# Nanobody substitutions at the surface of a Bacillota cytidylate kinase

The starting design is a 115-residue nanobody that meets its target, a Bacillota cytidylate kinase, with all three CDR loops and part of its framework. The structures and binding outcomes described here are computed, not measured.

Target sequence: MEKYVITISRQFASLGRSIAQKMSENLEIEFYDRDIVEQTAKRMKQPISIISKEEENLHSKFFRRKYPLGMGAENMQEEIFNVQTNIIRDFANKESCIIVGRCGNSILKGNARVLNIFVYAPYEARLKNCTEVLKMDPKVAKKMIKEVDKARENYRIRFSKDVENDFDGYDIMIDSSRFGVEKTAEILCDIVKSNFL

Starting nanobody: QVQLQESGGGLVQAGGSLRLSCAASGSVFNLRFITWYRQAPGKQREWVATMISPRLKIYASSVEGRFTLSRDNAKNTVYLQMNSLKPEDTAVYYCNLNFEDVDYWGQGTQVTVSS

This is the structural model for those sequences.
């Protein structure tokens, strides 16, 4: 079967990860979140060992990879980005998958078998998601929306050479609040099936 | 309501084993972004292991080969199997769930490894 990859970037609280999870279930493919890997790598300041499903068996031969981080604190974010780039390329070579997180679209640019998606929602819908779905205090929610969106944009600008504007690098931009998580995932899966299957 | 509950901590001799559990309650969660941290007295909280997906787990180098993550979807629970325990593994262990970029924490469970 010919492999394909979906990248999903999102605004905070647009529920883009929930959409990715639903797409993963519908398409029967795995998804990976590089933001979680980055957060983990930053906290450990040490090499990451990645264990695949095959490694859970005693005799697995799937990649047991150690991705060393350099010792220079001022370049830690760049080293984490390089580690993540290798991880993403390894997974994209092994199976069809969904990559959630920053710069996934940039890392795999130029590959005709990659579909780059951006999930957004209006501020008021995102605030509502924060309070009603995520059970956040409204003051914390307002602060996180601002800070997380800014951090994601700064990261994209730093690590993507295709930062001409918000529209470059995405094949689809979709408002999750218009359709809800389930319907948004269904729509996106139909596009995937039409384009790759 | 989002709640995480750790269990399975206790006192064990060096070389022994414990299995920690992190049970998540709430209808909207999946278990794919559960992380274990630990904190010994007077030290900074240290990352131990993360379940990114059922197929992809990452471990700190200090615990690789000794600790194994697994999950039971029917029970909405992630397990940390800790084998070949050392006195250095003594700490309060916390589970963390990241759901839509929001962190949820459990209360912690004490693990003590005696010489």
């Amino acid at each position: 079967m010919e492999k394909y990859v979906i990248t999903i970037s999102r605004q905070f609280a647009s529920l883009g990860r929930s959409i990715a999870q639903k797409m993963s279930e519908n398409l029967e493919i795995e998804f990976y979140d590089r933001d979680i890997v980055e957060q983990t790598a930053k906290r450990m300041k040490q090499p990451i060992s990645i264990i695949s499903k095959e490694e859970e068996n005693l005799h697995s031969k799937f990649f047991r990879r150690k991705y060393p981080l350099g010792m220079g604190a001022e370049n830690m974010q760049e080293e984490i980005f390089n580690v993540q780039t290798n991880i993403i390329r390894d997974f994209a070579n092994k199976e069809s998958c969904i990559i959630v997180g920053r710069c996934g679209n940039s890392i795999l640019k130029g590959n005709a078998r990659v579909l780059n998606i951006f999930v957004y929602a209006p501020y008021e819908a995102r605030l509502k998601n924060c309070t009603e779905v995520l059970k956040m205090d409204p003051k914390v929610a307002k602060k996180m929306i601002k800070e997380v969106d800014k951090a994601r944009e700064n990261y994209r600008i730093r690590f993507s050479k295709d930062v001409e504007n918000d529209f470059d690098g995405y094949d689809i931009m979709i408002d999750s609040s218009r359709f809800g998580v389930e319907k948004t995932a269904e729509i996106l899966c139909d596009i995937v099936k039409s384009n790759f299957l | 309501q989002v709640q995480l509950q750790e269990s399975g901590g206790g006192l064990v001799q060096a070389g022994g084993s414990l299995r920690l559990s992190c049970a998540a309650s709430g209808s909207v969660f999946n278990l794919r972004f559960i992380t274990w941290y630990r904190q010994a007295p007077g030290k900074q909280r240290e990352w131990v292991a993360t379940m990114i997906s059922p197929r992809l787990k990452i471990y700190a180098s200090s615990v690789e080969g000794r600790f194994t993550l697994s999950r039971d979807n029917a029970k909405n629970t992630v397990y940390l199997q800790m084998n070949s325990l050392k006195p250095e593994d003594t700490a309060v262990y916390y589970c963390n769930l990241n759901f839509e970029d929001v962190d949820y924490w459990g209360q912690g469970t004490q693990v003590t490894v005696s010489s």

Numbering is sequential along each chain, with no antibody scheme, and all substitutions are in the binder. CDR1 lies against target Gln21 and Phe31, CDR2 runs from target Glu30 toward Thr40, and CDR3 brings two acidic side chains to the region around target Arg17. This design is the first lead.

## CDR2 and neighbouring loops

K57A removes a CDR2 lysine with no steady target contact. When introduced into this binder, it is predicted to impair binding severely. No reliable pose emerges, and the contacts do not explain why.

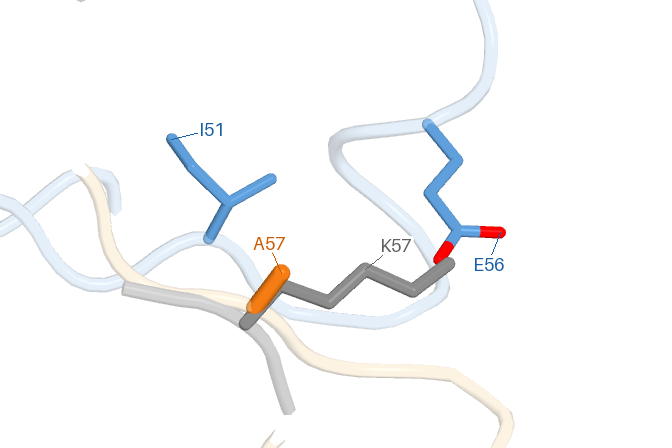
K57A laid onto the earlier pose near target Ile51 and Glu56, with the old side chain gray, the new one orange and target residues blue. The close-ups each come from a single predicted structure, whose polar contacts are dashed; only those that persist from model to model count as bonds in the text.

N30G, I52L and V102I together alter residues that touch target Gln21, Val37, and the Phe12–Leu134 pair, respectively. The variant's predicted grip loosens greatly. Its placement is uncertain, and no single substitution can be blamed.

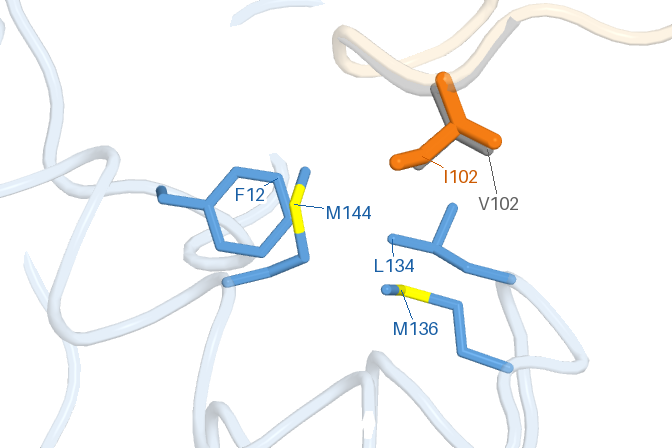
V102I beside target Phe12, Leu134, Met136 and Met144.

L56Y enlarges a CDR2 leucine resting on target Tyr32. Benchmarked against the current lead, this variant ranks far lower for predicted binding. It has no dependable pose, perhaps because the ring does not fit this arrangement of the loop.

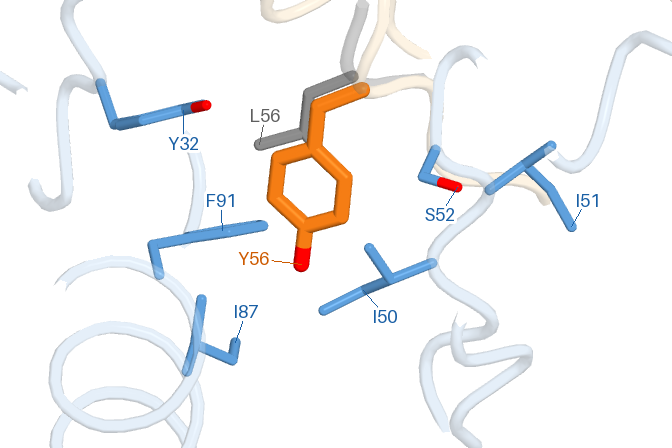
L56Y laid onto the earlier pose near target Tyr32, Ile50 and Phe91.

The next variant combines L56Y and K57A with P54R, which replaces a proline that grazes target Glu30. As a result, predicted affinity increases, and this becomes the current lead. The pose shifts, and binder Arg54 forms a salt bridge with target Glu30. Binder Tyr56 nestles against target Ile50, Ser52 and Phe91 and hydrogen-bonds to Lys94, while binder Ala57 pairs backbone to backbone with target Ile51. Two substitutions that fare badly alone thus help or are tolerated here, possibly because losing the proline lets the loop reseat.

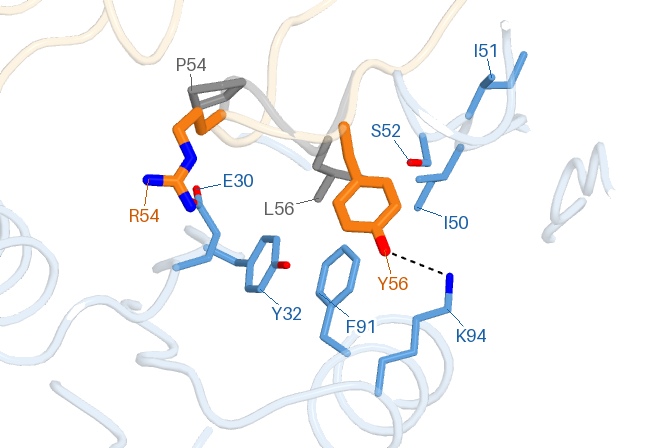
L56Y and P54R with target Glu30, Tyr32, Ile50, Phe91 and Lys94.

I58A trims a CDR2 side chain lying against target Thr40, Ile48 and Ile50. The substitution is predicted to improve binding and is carried forward. Alanine only brushes target Thr40, Ile48 and Ser49, so the gain may reflect less crowding beside the new backbone pairing.

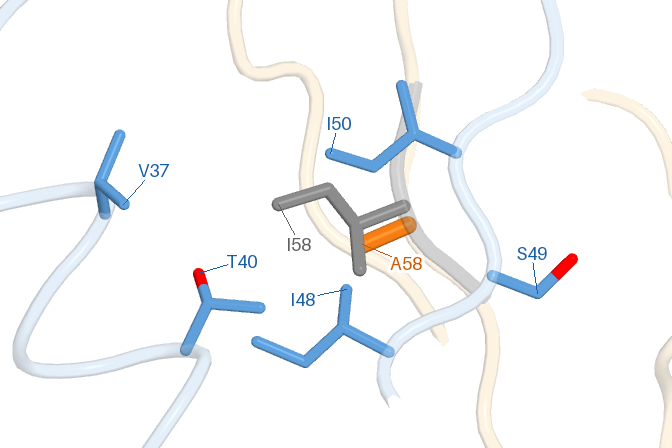
I58A near target Thr40, Ile48, Ser49 and Ile50.

## Contacts across the three loops

F99H changes a CDR3 phenylalanine that leans on target Leu134. The modelled grip loosens. Histidine makes only glancing contact with target Arg17, Ser18 and Leu134, suggesting that a smaller, more polar ring covers the leucine poorly.

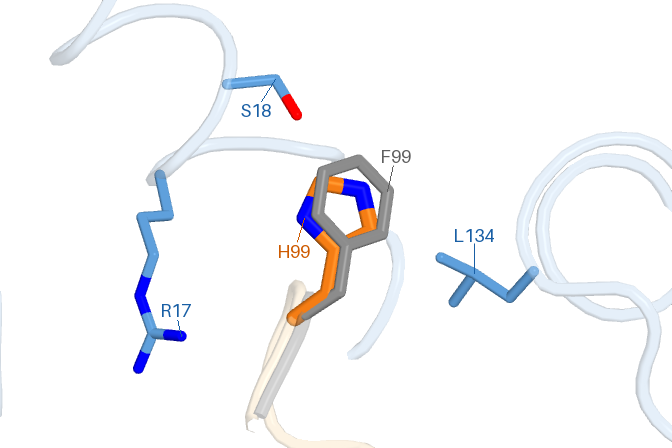
F99H near target Arg17, Ser18 and Leu134.

F33N, I52L and A57L come next. In the current lead, Phe33 sits among target Arg17, Phe31, Asp33 and Ile36, Ile52 touches target Phe91, and Ala57 pairs with target Ile51. This variant ranks lower for predicted binding. Binder Asn33 hydrogen-bonds to target Arg17, Asp33 and Asp35, but the pose shifts, the backbone pairing disappears and framework contacts with target Thr40 and Arg43 are lost. The new polar bonds apparently do not repay those losses.

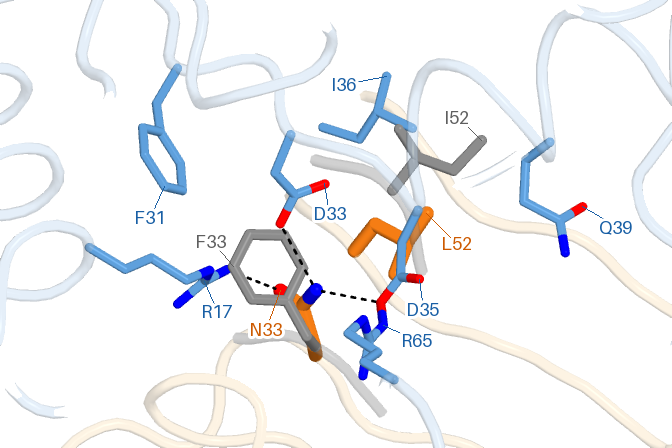
F33N and I52L with target Arg17, Phe31, Asp33, Asp35, Ile36 and Gln39.

N30S, R32L and I34V all fall in CDR1. Asn30 now barely reaches target Gln21, Arg32 engages target Gln21, Glu30 and Phe31, and Ile34 has no steady partner. Predicted affinity increases, and all three join the current lead. Binder Ser30 hydrogen-bonds to target Gln21, Leu32 keeps the contact with target Phe31, and Arg54 gains hydrogen bonds to target Ser24 and the Ile29 backbone. Removing one arginine may free the other to settle near target Glu30, although no substitution is isolated.

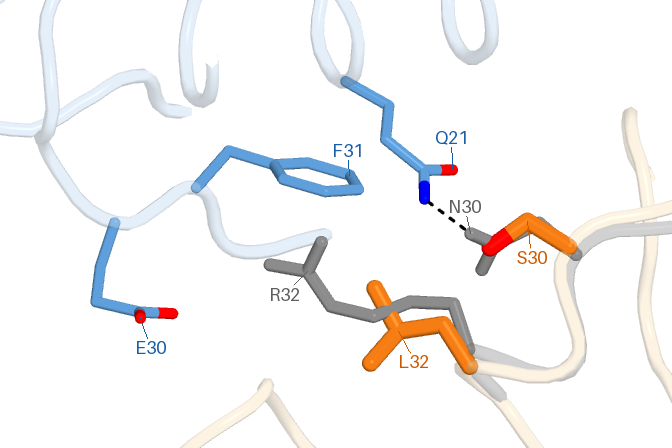
R32L and N30S with target Gln21, Glu30 and Phe31.

I52L, now alone, reshapes the CDR2 side chain touching target Ile50 and Phe91. It has essentially no predicted effect on binding and is not kept. Leucine trades target Phe91 for Val37, apparently an even exchange of hydrophobic contacts.

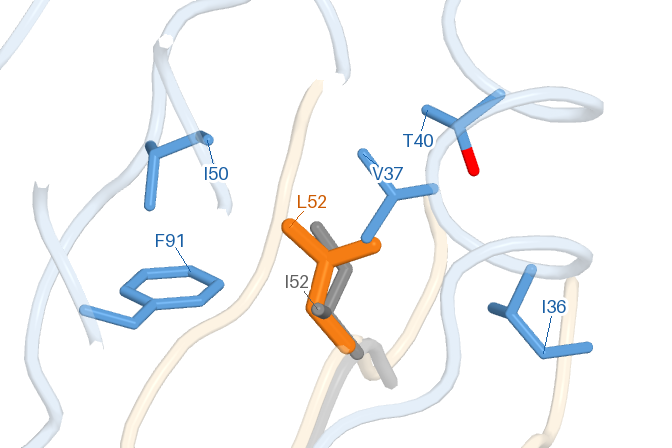
I52L among target Val37, Ile50 and Phe91.

L32I, D101N and V102M are introduced together. Leu32 touches target Phe31 and Val102 target Phe12, while Asp101 forms salt bridges with target Arg10 and Arg17 but lies near the acidic Asp33 and Asp35. The predicted grip neither tightens nor loosens appreciably, so the current lead stands. Binder Ile32 retains target Phe31, Met102 reaches target Leu134 and Met136, and Asn101 hydrogen-bonds to target Arg10, Asp35 and Arg152. A neutral amide may give up attraction and repulsion in similar measure.

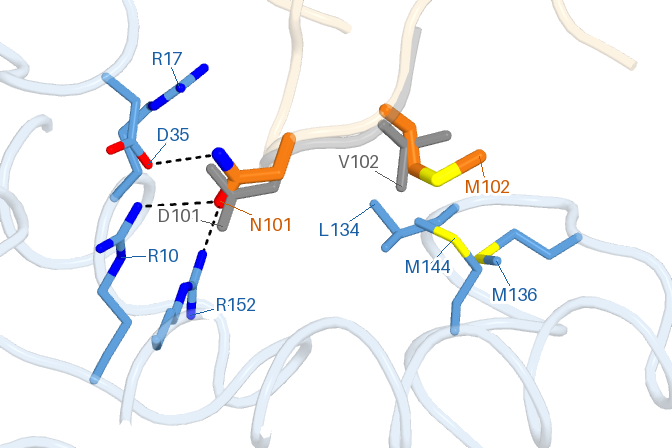
D101N and V102M with target Arg10, Arg17, Asp35, Leu134, Met136 and Arg152.

## CDR3 and the surrounding interface

F99L removes the aromatic ring that rests on target Leu134. The variant ranks below the current lead for predicted binding. Leucine still touches that residue, so the contacts offer little explanation, though a broad, flat ring may fit better.

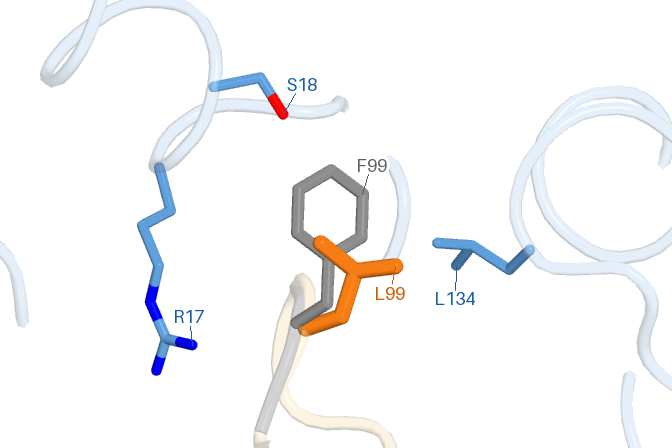
F99L beside target Arg17, Ser18 and Leu134.

T50I replaces a CDR2 threonine that hydrogen-bonds to target Arg43. Predicted affinity roughly holds, and the substitution is not retained. Isoleucine loses the bond and only skims target Ile36 and Thr40, suggesting that the bond is dispensable.

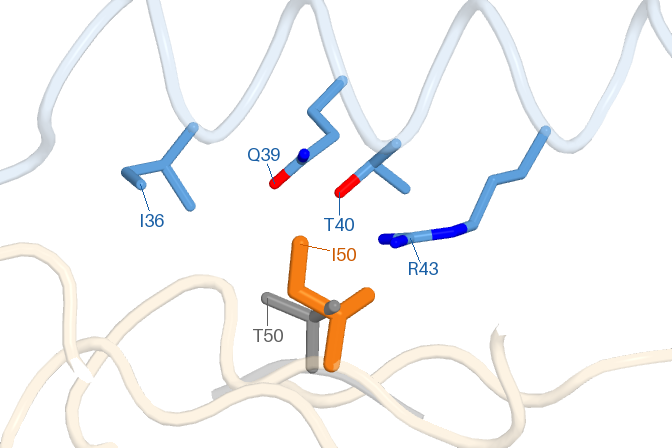
T50I near target Ile36, Thr40 and Arg43.

F33V, E100D and V102W alter the ring beside target Phe31, the valine on target Phe12, and a glutamate that hydrogen-bonds to target Arg17 and Ser18 while touching Leu15 and Leu134. Together they are predicted to impair binding severely. Binder Val33 keeps only target Ile36, the shorter Asp100 loses target Leu134, and Trp102 leaves target Phe12 for Met136, Val140 and Met144. Any of these changes could contribute.

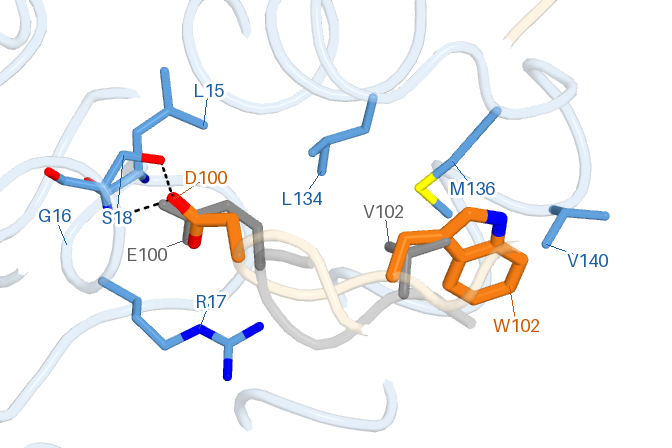
E100D and V102W with target Leu15, Arg17, Ser18, Leu134, Met136 and Val140.

D101P replaces the aspartate bridging target Arg10 and Arg17. The predicted grip loosens greatly. Proline touches target Phe12 and Leu134, while neighbouring binder Glu100 turns toward target Arg10 and Arg152, losing its bond to the Arg17 backbone. Since the Asn101 variant is tolerated, lost hydrogen bonding or a distorted loop is a likelier cause than lost charge alone.

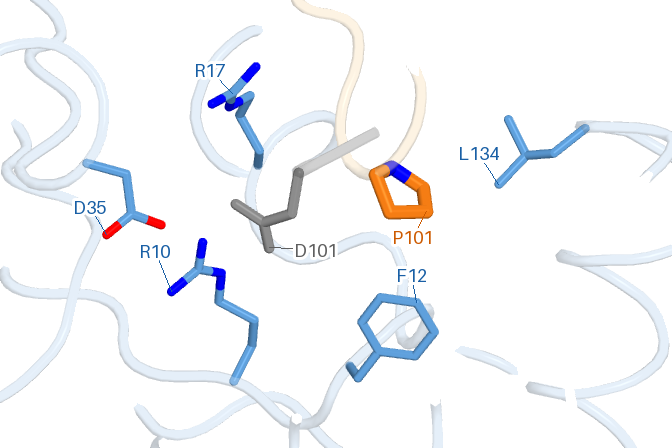
D101P near target Arg10, Phe12, Arg17, Asp35 and Leu134.

F99Y adds a hydroxyl to the ring on target Leu134. The variant ranks about equally with the current lead for predicted binding and is not adopted. Tyrosine preserves that contact and hydrogen-bonds to target Ser18, which suggests that the six-membered ring matters more than the added bond.

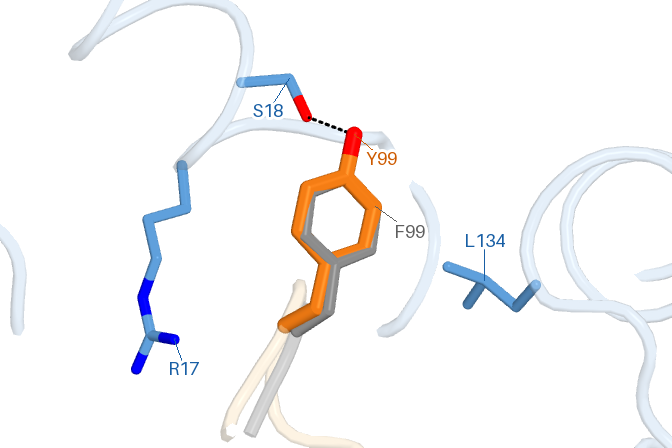
F99Y with target Arg17, Ser18 and Leu134.

L32Y enlarges the CDR1 side chain against target Phe31. Predicted affinity holds at about the same level, leaving the current lead unchanged. Tyrosine touches the same residue, so this site appears to accept varied shapes.

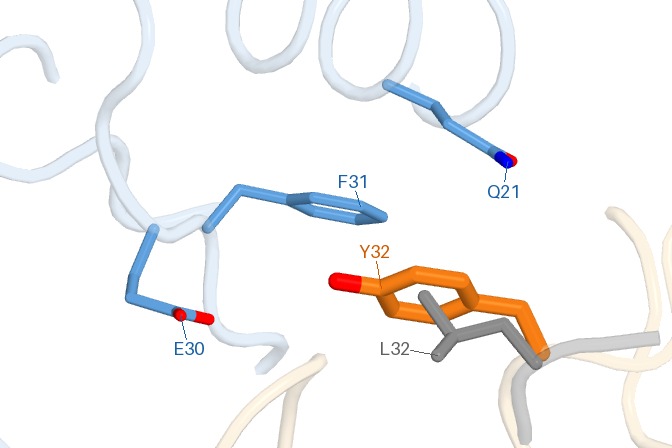
L32Y beside target Gln21, Glu30 and Phe31.

## The complete interface

The best design carries N30S, R32L, I34V, P54R, L56Y, K57A and I58A. It has a confidently modelled interface and ranks far above the starting design for predicted binding.

Final nanobody: QVQLQESGGGLVQAGGSLRLSCAASGSVFSLLFVTWYRQAPGKQREWVATMISRRYAAYASSVEGRFTLSRDNAKNTVYLQMNSLKPEDTAVYYCNLNFEDVDYWGQGTQVTVSS

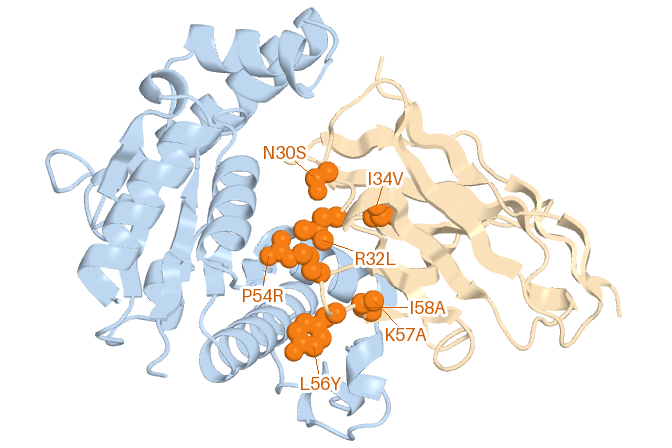
The final complex, with the target pale blue, the binder pale orange and side chains that differ from the start shown as orange spheres.

In CDR2, the predictions favor a combination: Arg54 facing target Glu30, Tyr56 against target Ile50 and Phe91, and small residues at 57 and 58 beside the backbone pairing with target Ile51. Binder position 52 accepts isoleucine or leucine in this pose. In CDR1, they favor Ser30 near target Gln21 and an uncharged, largely hydrophobic residue at 32 against target Phe31. Binder Phe33 is worth retaining, although its role is never isolated.

In CDR3, the predictions favor phenylalanine or tyrosine at 99 against target Leu134, with Glu100 retained beside target Arg17 and Ser18. Position 101 appears to need a hydrogen-bonding side chain near target Arg10. They disfavor proline at 101, histidine or leucine at 99, shrinking residues 33 and 100 while enlarging 102, and introducing either L56Y or K57A alone into the starting loop.